The target is the VapC45 PIN like domain-containing protein from Burkholderiales.

Target sequence: MNFLLDNNLPPQWAPALAEASQGVLAGRIGEVCHLRGRFPKNTDDIVWLRTLGEERDWAILSVDAFRKKNGAERQVIRQYGLSVFVLQSSWSSRKYWDKLSQLVLWWPRIVDQANTVERAAVEVPWRVSTRFKQL

Starting nanobody sequence: QVQLVESGGALVQPGGSLRLSCAASGFTLSSKGVSWYRQAPGKEREWVAAIGYYTGYGSYEDSVKGRFTISRDDARNTVYLQMNSLKPEDTAVYYCARRNLRGGRYVYYWGQGTQVTVSS

Predicted complex (target, then binder):
Amino acid sequence: MNFLLDNNLPPQWAPALAEASQGVLAGRIGEVCHLRGRFPKNTDDIVWLRTLGEERDWAILSVDAFRKKNGAERQVIRQYGLSVFVLQSSWSSRKYWDKLSQLVLWWPRIVDQANTVERAAVEVPWRVSTRFKQL
Amino acid sequence: QVQLVESGGALVQPGGSLRLSCAASGFTLSSKGVSWYRQAPGKEREWVAAIGYYTGYGSYEDSVKGRFTISRDDARNTVYLQMNSLKPEDTAVYYCARRNLRGGRYVYYWGQGTQVTVSS
């Protein structure tokens, strides 16, 4: 699975996860990139979602559940079969290094879910011992 | 070589139950997730349920959630799909599969399929 981290996550986390995944996740992970490194500033969410949908085999790591009023973003995600991993709101109160360390603990589980389940659409709880919550 | 062999497909009445098995060889279930798919006559193959290698949780397509349960037996290297409250719309050939990313694209390993018929 290829992964895109959205604007709400630090850009440095994408190359860090990509490097940490080499060898140990061979055959399970492709690219890990950040929205700012892949798309021009101010690219509309519909546009970059559609672009990833057309490329296929992308998962979005986000804090945005795409619950906006018009539902257009969720429709594109559904139409193209994109996978979405949404960090629950409990993550927002945590400090930078706590969030990064917790994401590293979650990462093998996220990669497993993305590779195994088609069109995974889940929330990622703070505690790594809990299950993914279906969106 | 990777092989997946499905069994347990049958003719059942609506409301009945069935358990499908997927025997894996050439890999261990503790190292790779497995999914069940189904293909009804004249339809595209659709994903039904999956069990990951890391958490062992079942994930389900909405139309089967609460009726189907996926599980695995690592000692027998076998995945099960328990299907309860079967409906005529569950009639399909059921496949188990796994996938690997190779050169940025998924390569699928399919079983031969097992027929499930739910007859009113």
């Amino acid at each position: 699975m290829n992964f895109l981290l959205d604007n709400n996550l630090p850009p440095q986390w994408a190359p860090a996860l990509a490097e940490a995944s080499q060898g140990v996740l061979a055959g399970r992970i492709g690219e890990v990139c950040h929205l700012r490194g892949r798309f021009p500033k101010n690219t509309d969410d519909i546009v970059w979602l559609r672009t990833l949908g057309e490329e296929r085999d992308w998962a979005i790591l986000s804090v945005d559940a795409f619950r906006k009023k018009n539902g257009a973003e969720r429709q594109v995600i559904r139409q193209y079969g994109l996978s979405v991993f949404v960090l629950q709101s409990s993550w927002s109160s945590r400090k930078y290094w706590d969030k990064l360390s917790q994401l590293v603990l979650w990462w093998p589980r996220i990669v497993d879910q993305a590779n195994t389940v088609e069109r995974a659409a889940v929330e990622v709880p703070w505690r790594v011992s809990t299950r993914f919550k279906q969106l | 070589q990777v092989q997946l062999v499905e069994s347990g497909g049958a003719l059942v009445q609506p409301g009945g139950s069935l358990r499908l098995s997927c025997a894996a060889s050439g890999f261990t279930l503790s190292s790779k997730g497995v999914s069940w798919y189904r293909q009804a006559p004249g339809k595209e193959r659709e994903w039904v349920a999956a069990i990951g290698y890391y958490t062992g949780y079942g994930s389900y397509e909405d139309s089967v959630k609460g009726r189907f349960t996926i599980s695995r037996d690592d000692a027998r290297n076998t995945v099960y799909l328990q299907m309860n409250s079967l409906k005529p719309e569950d009639t399909a050939v059921y496949y188990c599969a796994r996938r690997n990313l190779r050169g940025g694209r998924y390569v699928y390993y399919w079983g031969q399929g097992t027929q499930v018929t739910v007859s009113s």

All structures and binding outcomes here are computer predictions, not measurements.

The first trial is R99K, in CDR3. The binder's Arg99 forms a salt bridge with target Glu118 and hydrogen bonds to the backbone of Ala114 and Asn115. The variant is predicted to bind far worse than the starting design, which remains the current lead. The model cannot place it reliably. Lysine keeps the charge, so what is probably missing is the branched guanidinium group, which can reach several acceptors at once.

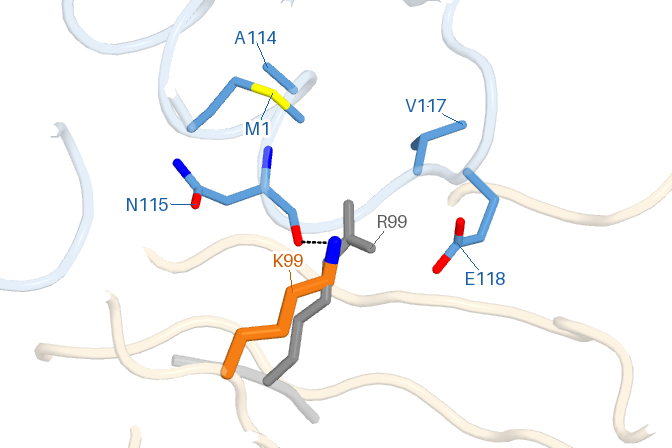
R99K beside target Ala114, Asn115 and Glu118, with the old side chain in gray, the new one in orange and target residues in blue. Only one of the repeated predictions is pictured each time, with dashes for its possible hydrogen bonds; the text counts only contacts that most of the models share.

Next comes G33H in CDR1, where the glycine only grazes target Thr116. Predicted binding is much worse, again without a dependable docking position. There may be too little room for a ring here.

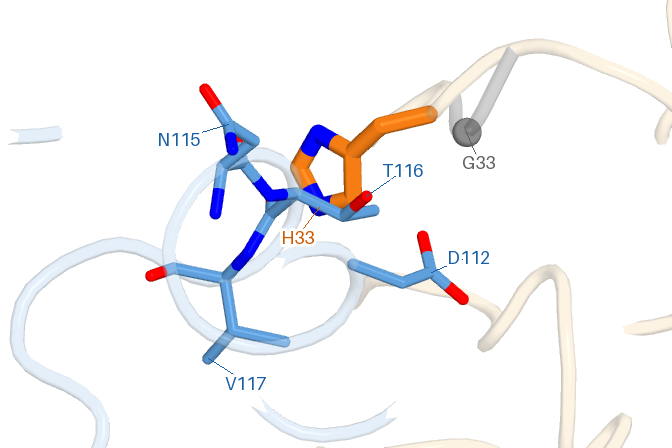
G33H overlaid on the earlier design's pose, near target Asp112, Asn115 and Thr116.

G104R changes a CDR3 glycine that makes only glancing contact with target Asn2 and Asp57. This design is predicted to bind far better and becomes the current lead. Arg104 forms salt bridges with target Glu31 and Glu55, while its backbone hydrogen bonds to Asn2. The long, positive side chain seems to exploit an acidic patch beyond glycine's reach.

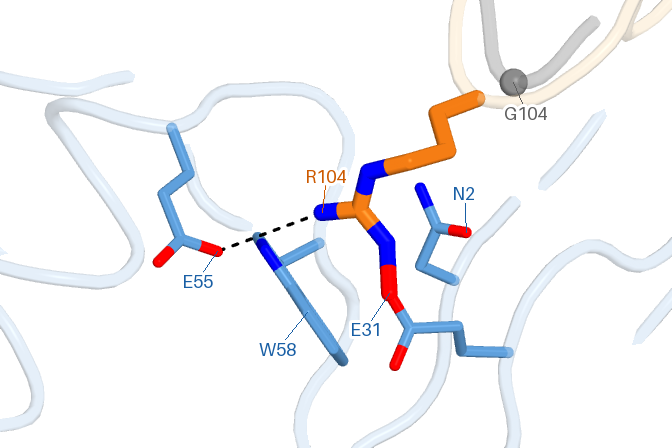
G104R among target Asn2, Glu31, Glu55 and Trp58.

In CDR1, S31W replaces a serine whose backbone hydrogen bonds to target Arg28. The result is predicted to bind much worse, so serine stays. Trp31 hardly meets Arg28, and the binder's Tyr53 also loses its hydrogen bond to that residue. The bulky indole probably disturbs the fit around Arg28, and new CDR3 contacts, including a salt bridge from Arg105 to target Asp57, do not compensate.

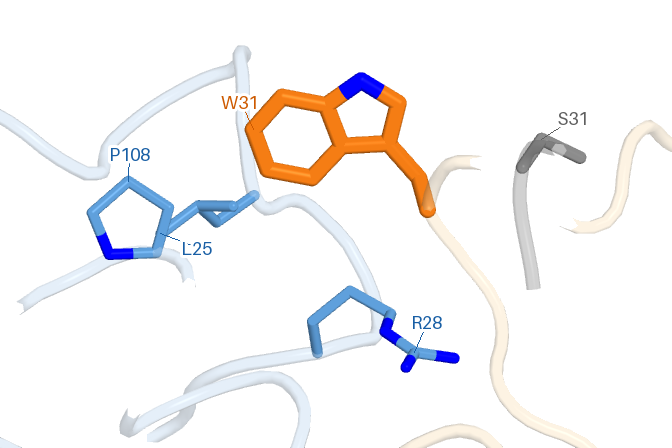
S31W with target Leu25, Arg28 and Pro108.

Y108N alters the CDR3 tyrosine that hydrogen bonds to target Glu118. With asparagine, the nanobody is predicted to bind far worse. No trustworthy complex emerges, but a plausible reason is that asparagine, though also a hydrogen bond donor, is too short to reach the glutamate.

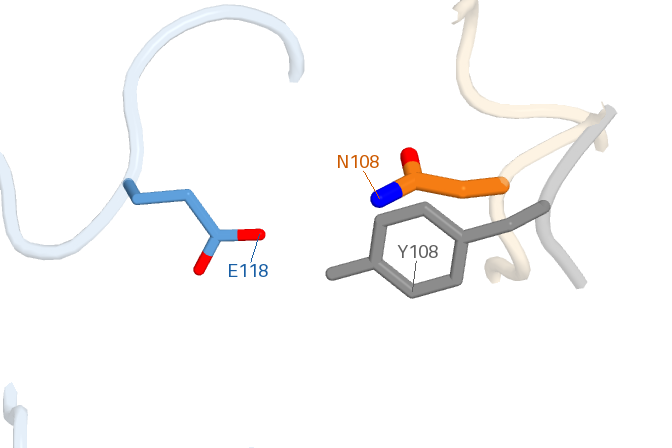
Y108N overlaid on the earlier design's pose, beside target Glu118.

The next trial pairs two substitutions, G52L/Y106F. Gly52 in CDR2 lightly brushes target Asp112 and Thr116. Tyr106 in CDR3 lies against target Met1, Asp57 and Asn115, hydrogen bonding to Asn115 and the Met1 backbone. The pair is predicted to bind better, and both are carried forward. Leu52 nestles against target Asp112, Gln113 and Thr116. Phe106 keeps the ring's packing, gives up the tyrosine's hydrogen bonds and makes a backbone hydrogen bond to Asp57. Leucine may be filling a gap, and the hydroxyl looks dispensable, but neither substitution is tested alone.

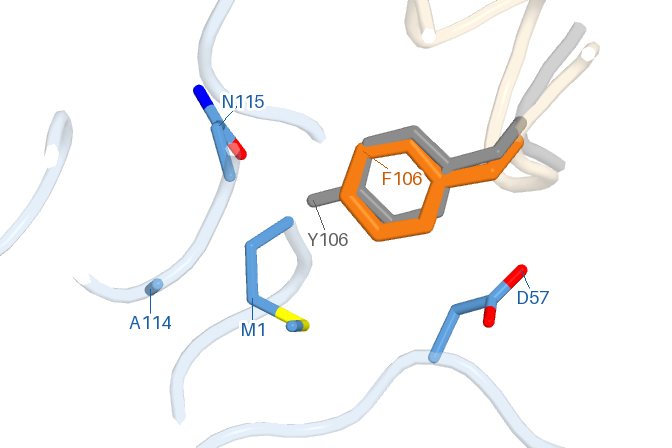
Y106F with target Met1, Asp57, Ala114 and Asn115.

R105M replaces a CDR3 arginine that hydrogen bonds to the backbone of target Glu55 and rests against Arg56, despite their shared charge. Predicted binding is about the same, and the current lead stands. Met105 still leans on Arg56, so relief from repulsion may offset the lost hydrogen bond.

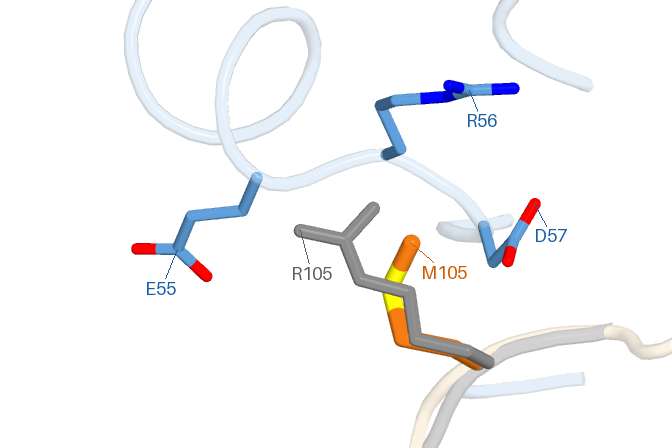
R105M next to target Glu55, Arg56 and Asp57.

In CDR2, Y53R changes a tyrosine that sits against target Arg28 and Asp112, with a backbone hydrogen bond to the latter. This variant is predicted to bind far worse. Arg53 keeps the backbone bond but no longer packs against Asp112, and it brings positive charge up to Arg28. Repulsion and loss of the ring probably both contribute.

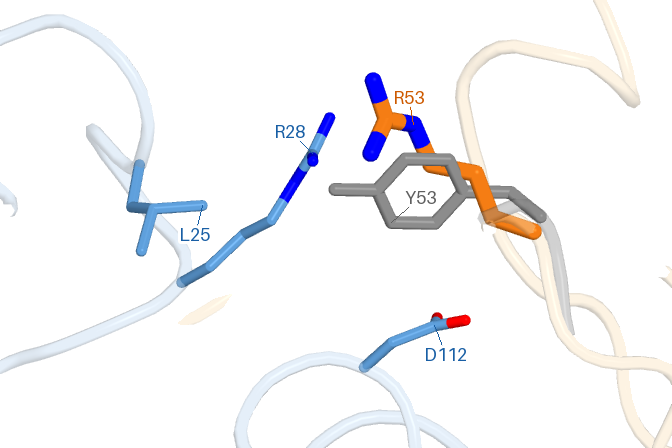
Y53R with target Leu25, Arg28 and Asp112.

Further along that loop, T55D replaces a threonine in contact with target Arg109. The aspartate version is predicted to bind better and takes over as the current lead. Asp55 forms a salt bridge with Arg109, which apparently outweighs its closeness to the target's negative Asp112.

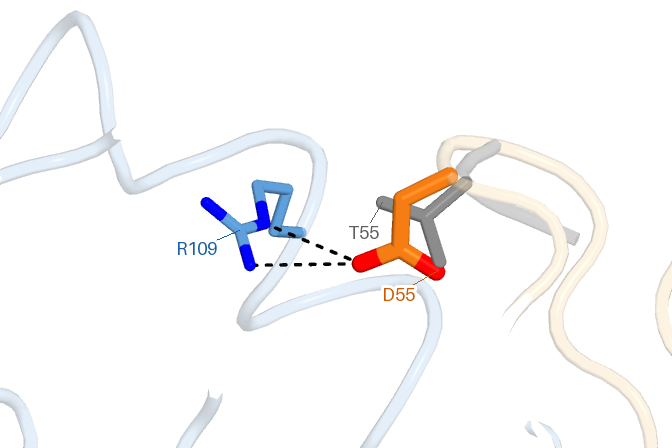
T55D beside target Arg109.

Y57P, also in CDR2, changes a tyrosine lying against target Arg131. Binding is predicted to be much worse. Proline still touches Arg131, so the contacts do not explain the drop. It may strain the backbone or be a poor substitute for the broad aromatic face.

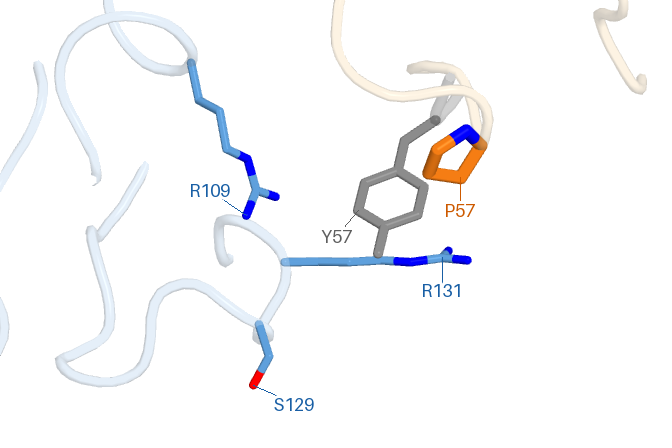
Y57P near target Arg109, Ser129 and Arg131.

Back in CDR3, L101I swaps a leucine that contacts target Met1 and Ile29 for its isomer. The two designs are predicted to bind about equally well, and leucine is kept. Ile101 lies along target Gly27 through Gly30, with a hydrogen bond between its backbone and that of Gly27, but leaves Met1. This looks like an even trade.

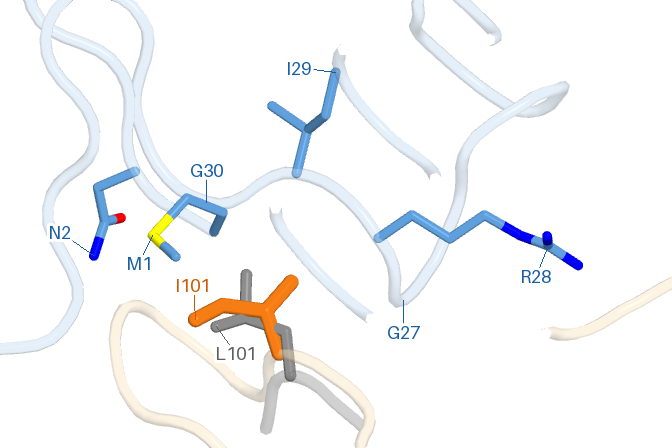
L101I with target Met1, Asn2 and Gly27 through Gly30.

F106T/Y108I changes two CDR3 aromatics: Phe106, which covers target Met1, Asp57 and Asn115, and Tyr108, the partner of target Glu118. The double variant is predicted to bind far worse. Thr106 hydrogen bonds to Asp57 but loses the packing, and Ile108 finds no lasting contact. The binder's Arg99 also loses its bonds to the backbone of target Ala114 and Asn115. The rings may help hold that arginine in place, though the cost cannot be divided between them.

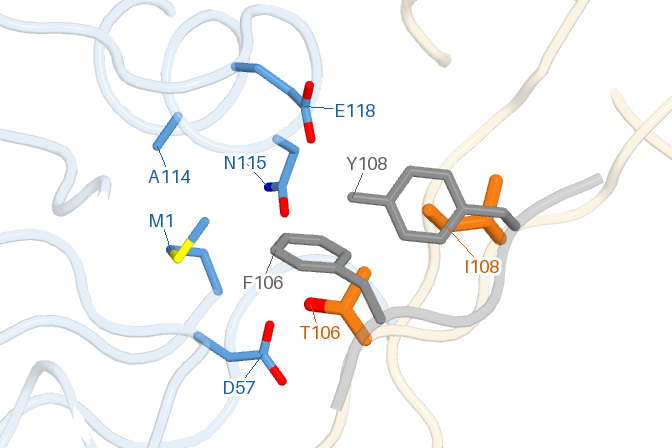
F106T/Y108I with target Met1, Asp57, Ala114, Asn115 and Glu118.

G33S/R104H revisits Gly33, which skims target Asp112 and Thr116, and Arg104, now paired with target Glu31. Predicted binding is essentially unchanged, and neither substitution is adopted. Ser33 hydrogen bonds to Asp112 and touches Thr116, while the binder's Ala50 loses contact with Thr116. His104 lies against target Asn2 and Glu31, with a hydrogen bond replacing the salt bridge. Both may be tolerated, or a gain at one may mask a loss at the other.

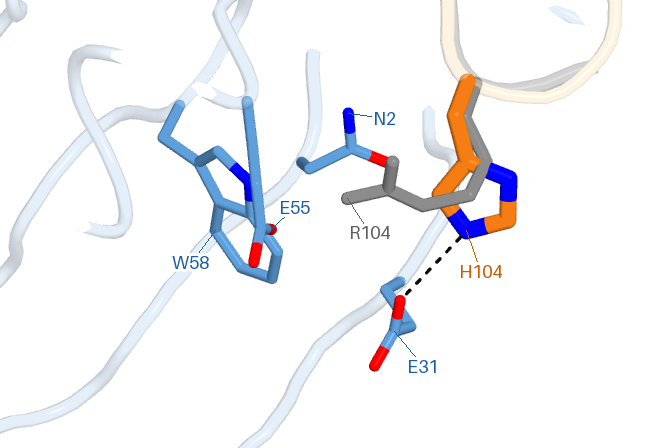
R104H among target Asn2, Glu31, Glu55 and Trp58.

R104S changes only that arginine, with its salt bridge to target Glu31 and backbone hydrogen bond to Asn2. The serine variant is predicted to bind worse. Only the backbone bond survives, which suggests that a side chain reaching Glu31 is what adds value here.

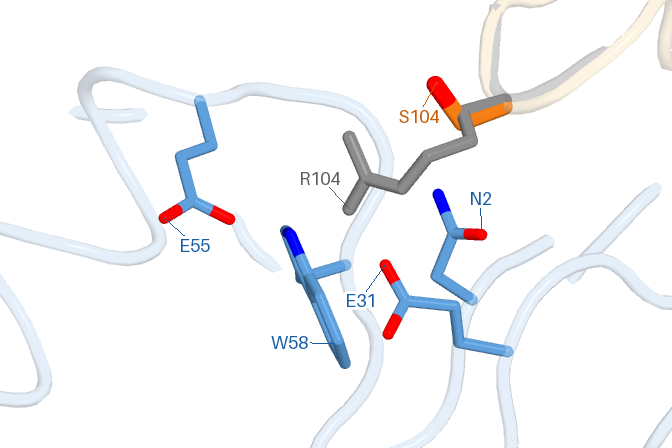
R104S among target Asn2, Glu31, Glu55 and Trp58.

R105G removes the neighboring side chain, which in the current lead sits near the like charge of target Arg56. The prediction is for far worse binding. Gly105 makes only faint contact with target Asp57, and the contacts offer little explanation. Since methionine is tolerated in an earlier lead, added loop flexibility or lost bulk is a likelier cause than lost charge.

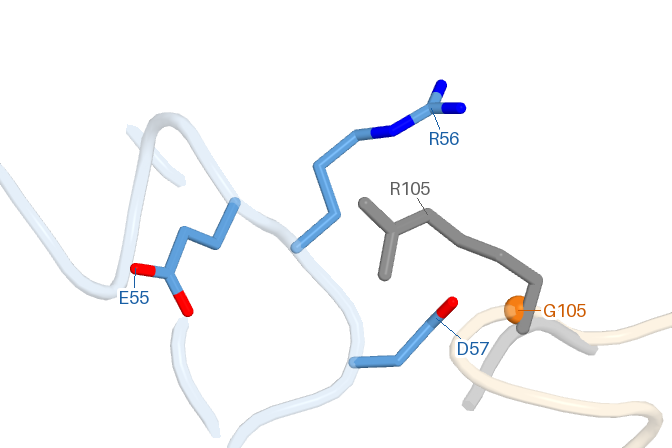
R105G next to target Glu55, Arg56 and Asp57.

The best design of the series carries G52L/T55D/G104R/Y106F. It is predicted to bind far better than the start, with a confidently modelled interface.

Final sequence: QVQLVESGGALVQPGGSLRLSCAASGFTLSSKGVSWYRQAPGKEREWVAAILYYDGYGSYEDSVKGRFTISRDDARNTVYLQMNSLKPEDTAVYYCARRNLRGRRFVYYWGQGTQVTVSS

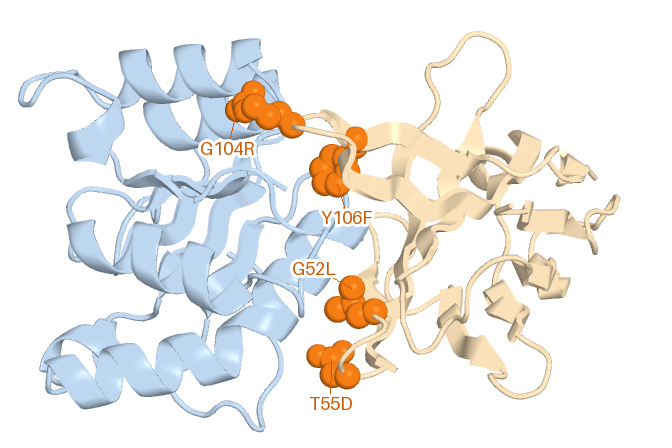
The final complex, with the target in pale blue, the binder in pale orange and side chains that differ from the start as orange spheres.

The predictions favor a binder centered on the target's stretch from Asp112 to Glu118. Binder positions 99 and 108 do best with arginine and tyrosine, both reaching target Glu118, while framework Ser35, Tyr37 and Trp47 add contacts that these trials leave untested. The favored packing comes from aromatics at binder positions 53, 57 and 106, leucine or isoleucine at 101, and leucine at 52, assessed only alongside Phe106. Around this core, complementary charge is favored: aspartate at 55 for target Arg109, and arginine at 104 for target Glu31, where histidine may also serve.

The predictions argue against bulky rings at binder positions 31 and 33, positive charge at 53 beside target Arg28, proline at 57 and glycine at 105. They also disfavor trimming the side chains that reach the target's glutamates, even by a substitution as conservative as lysine for Arg99.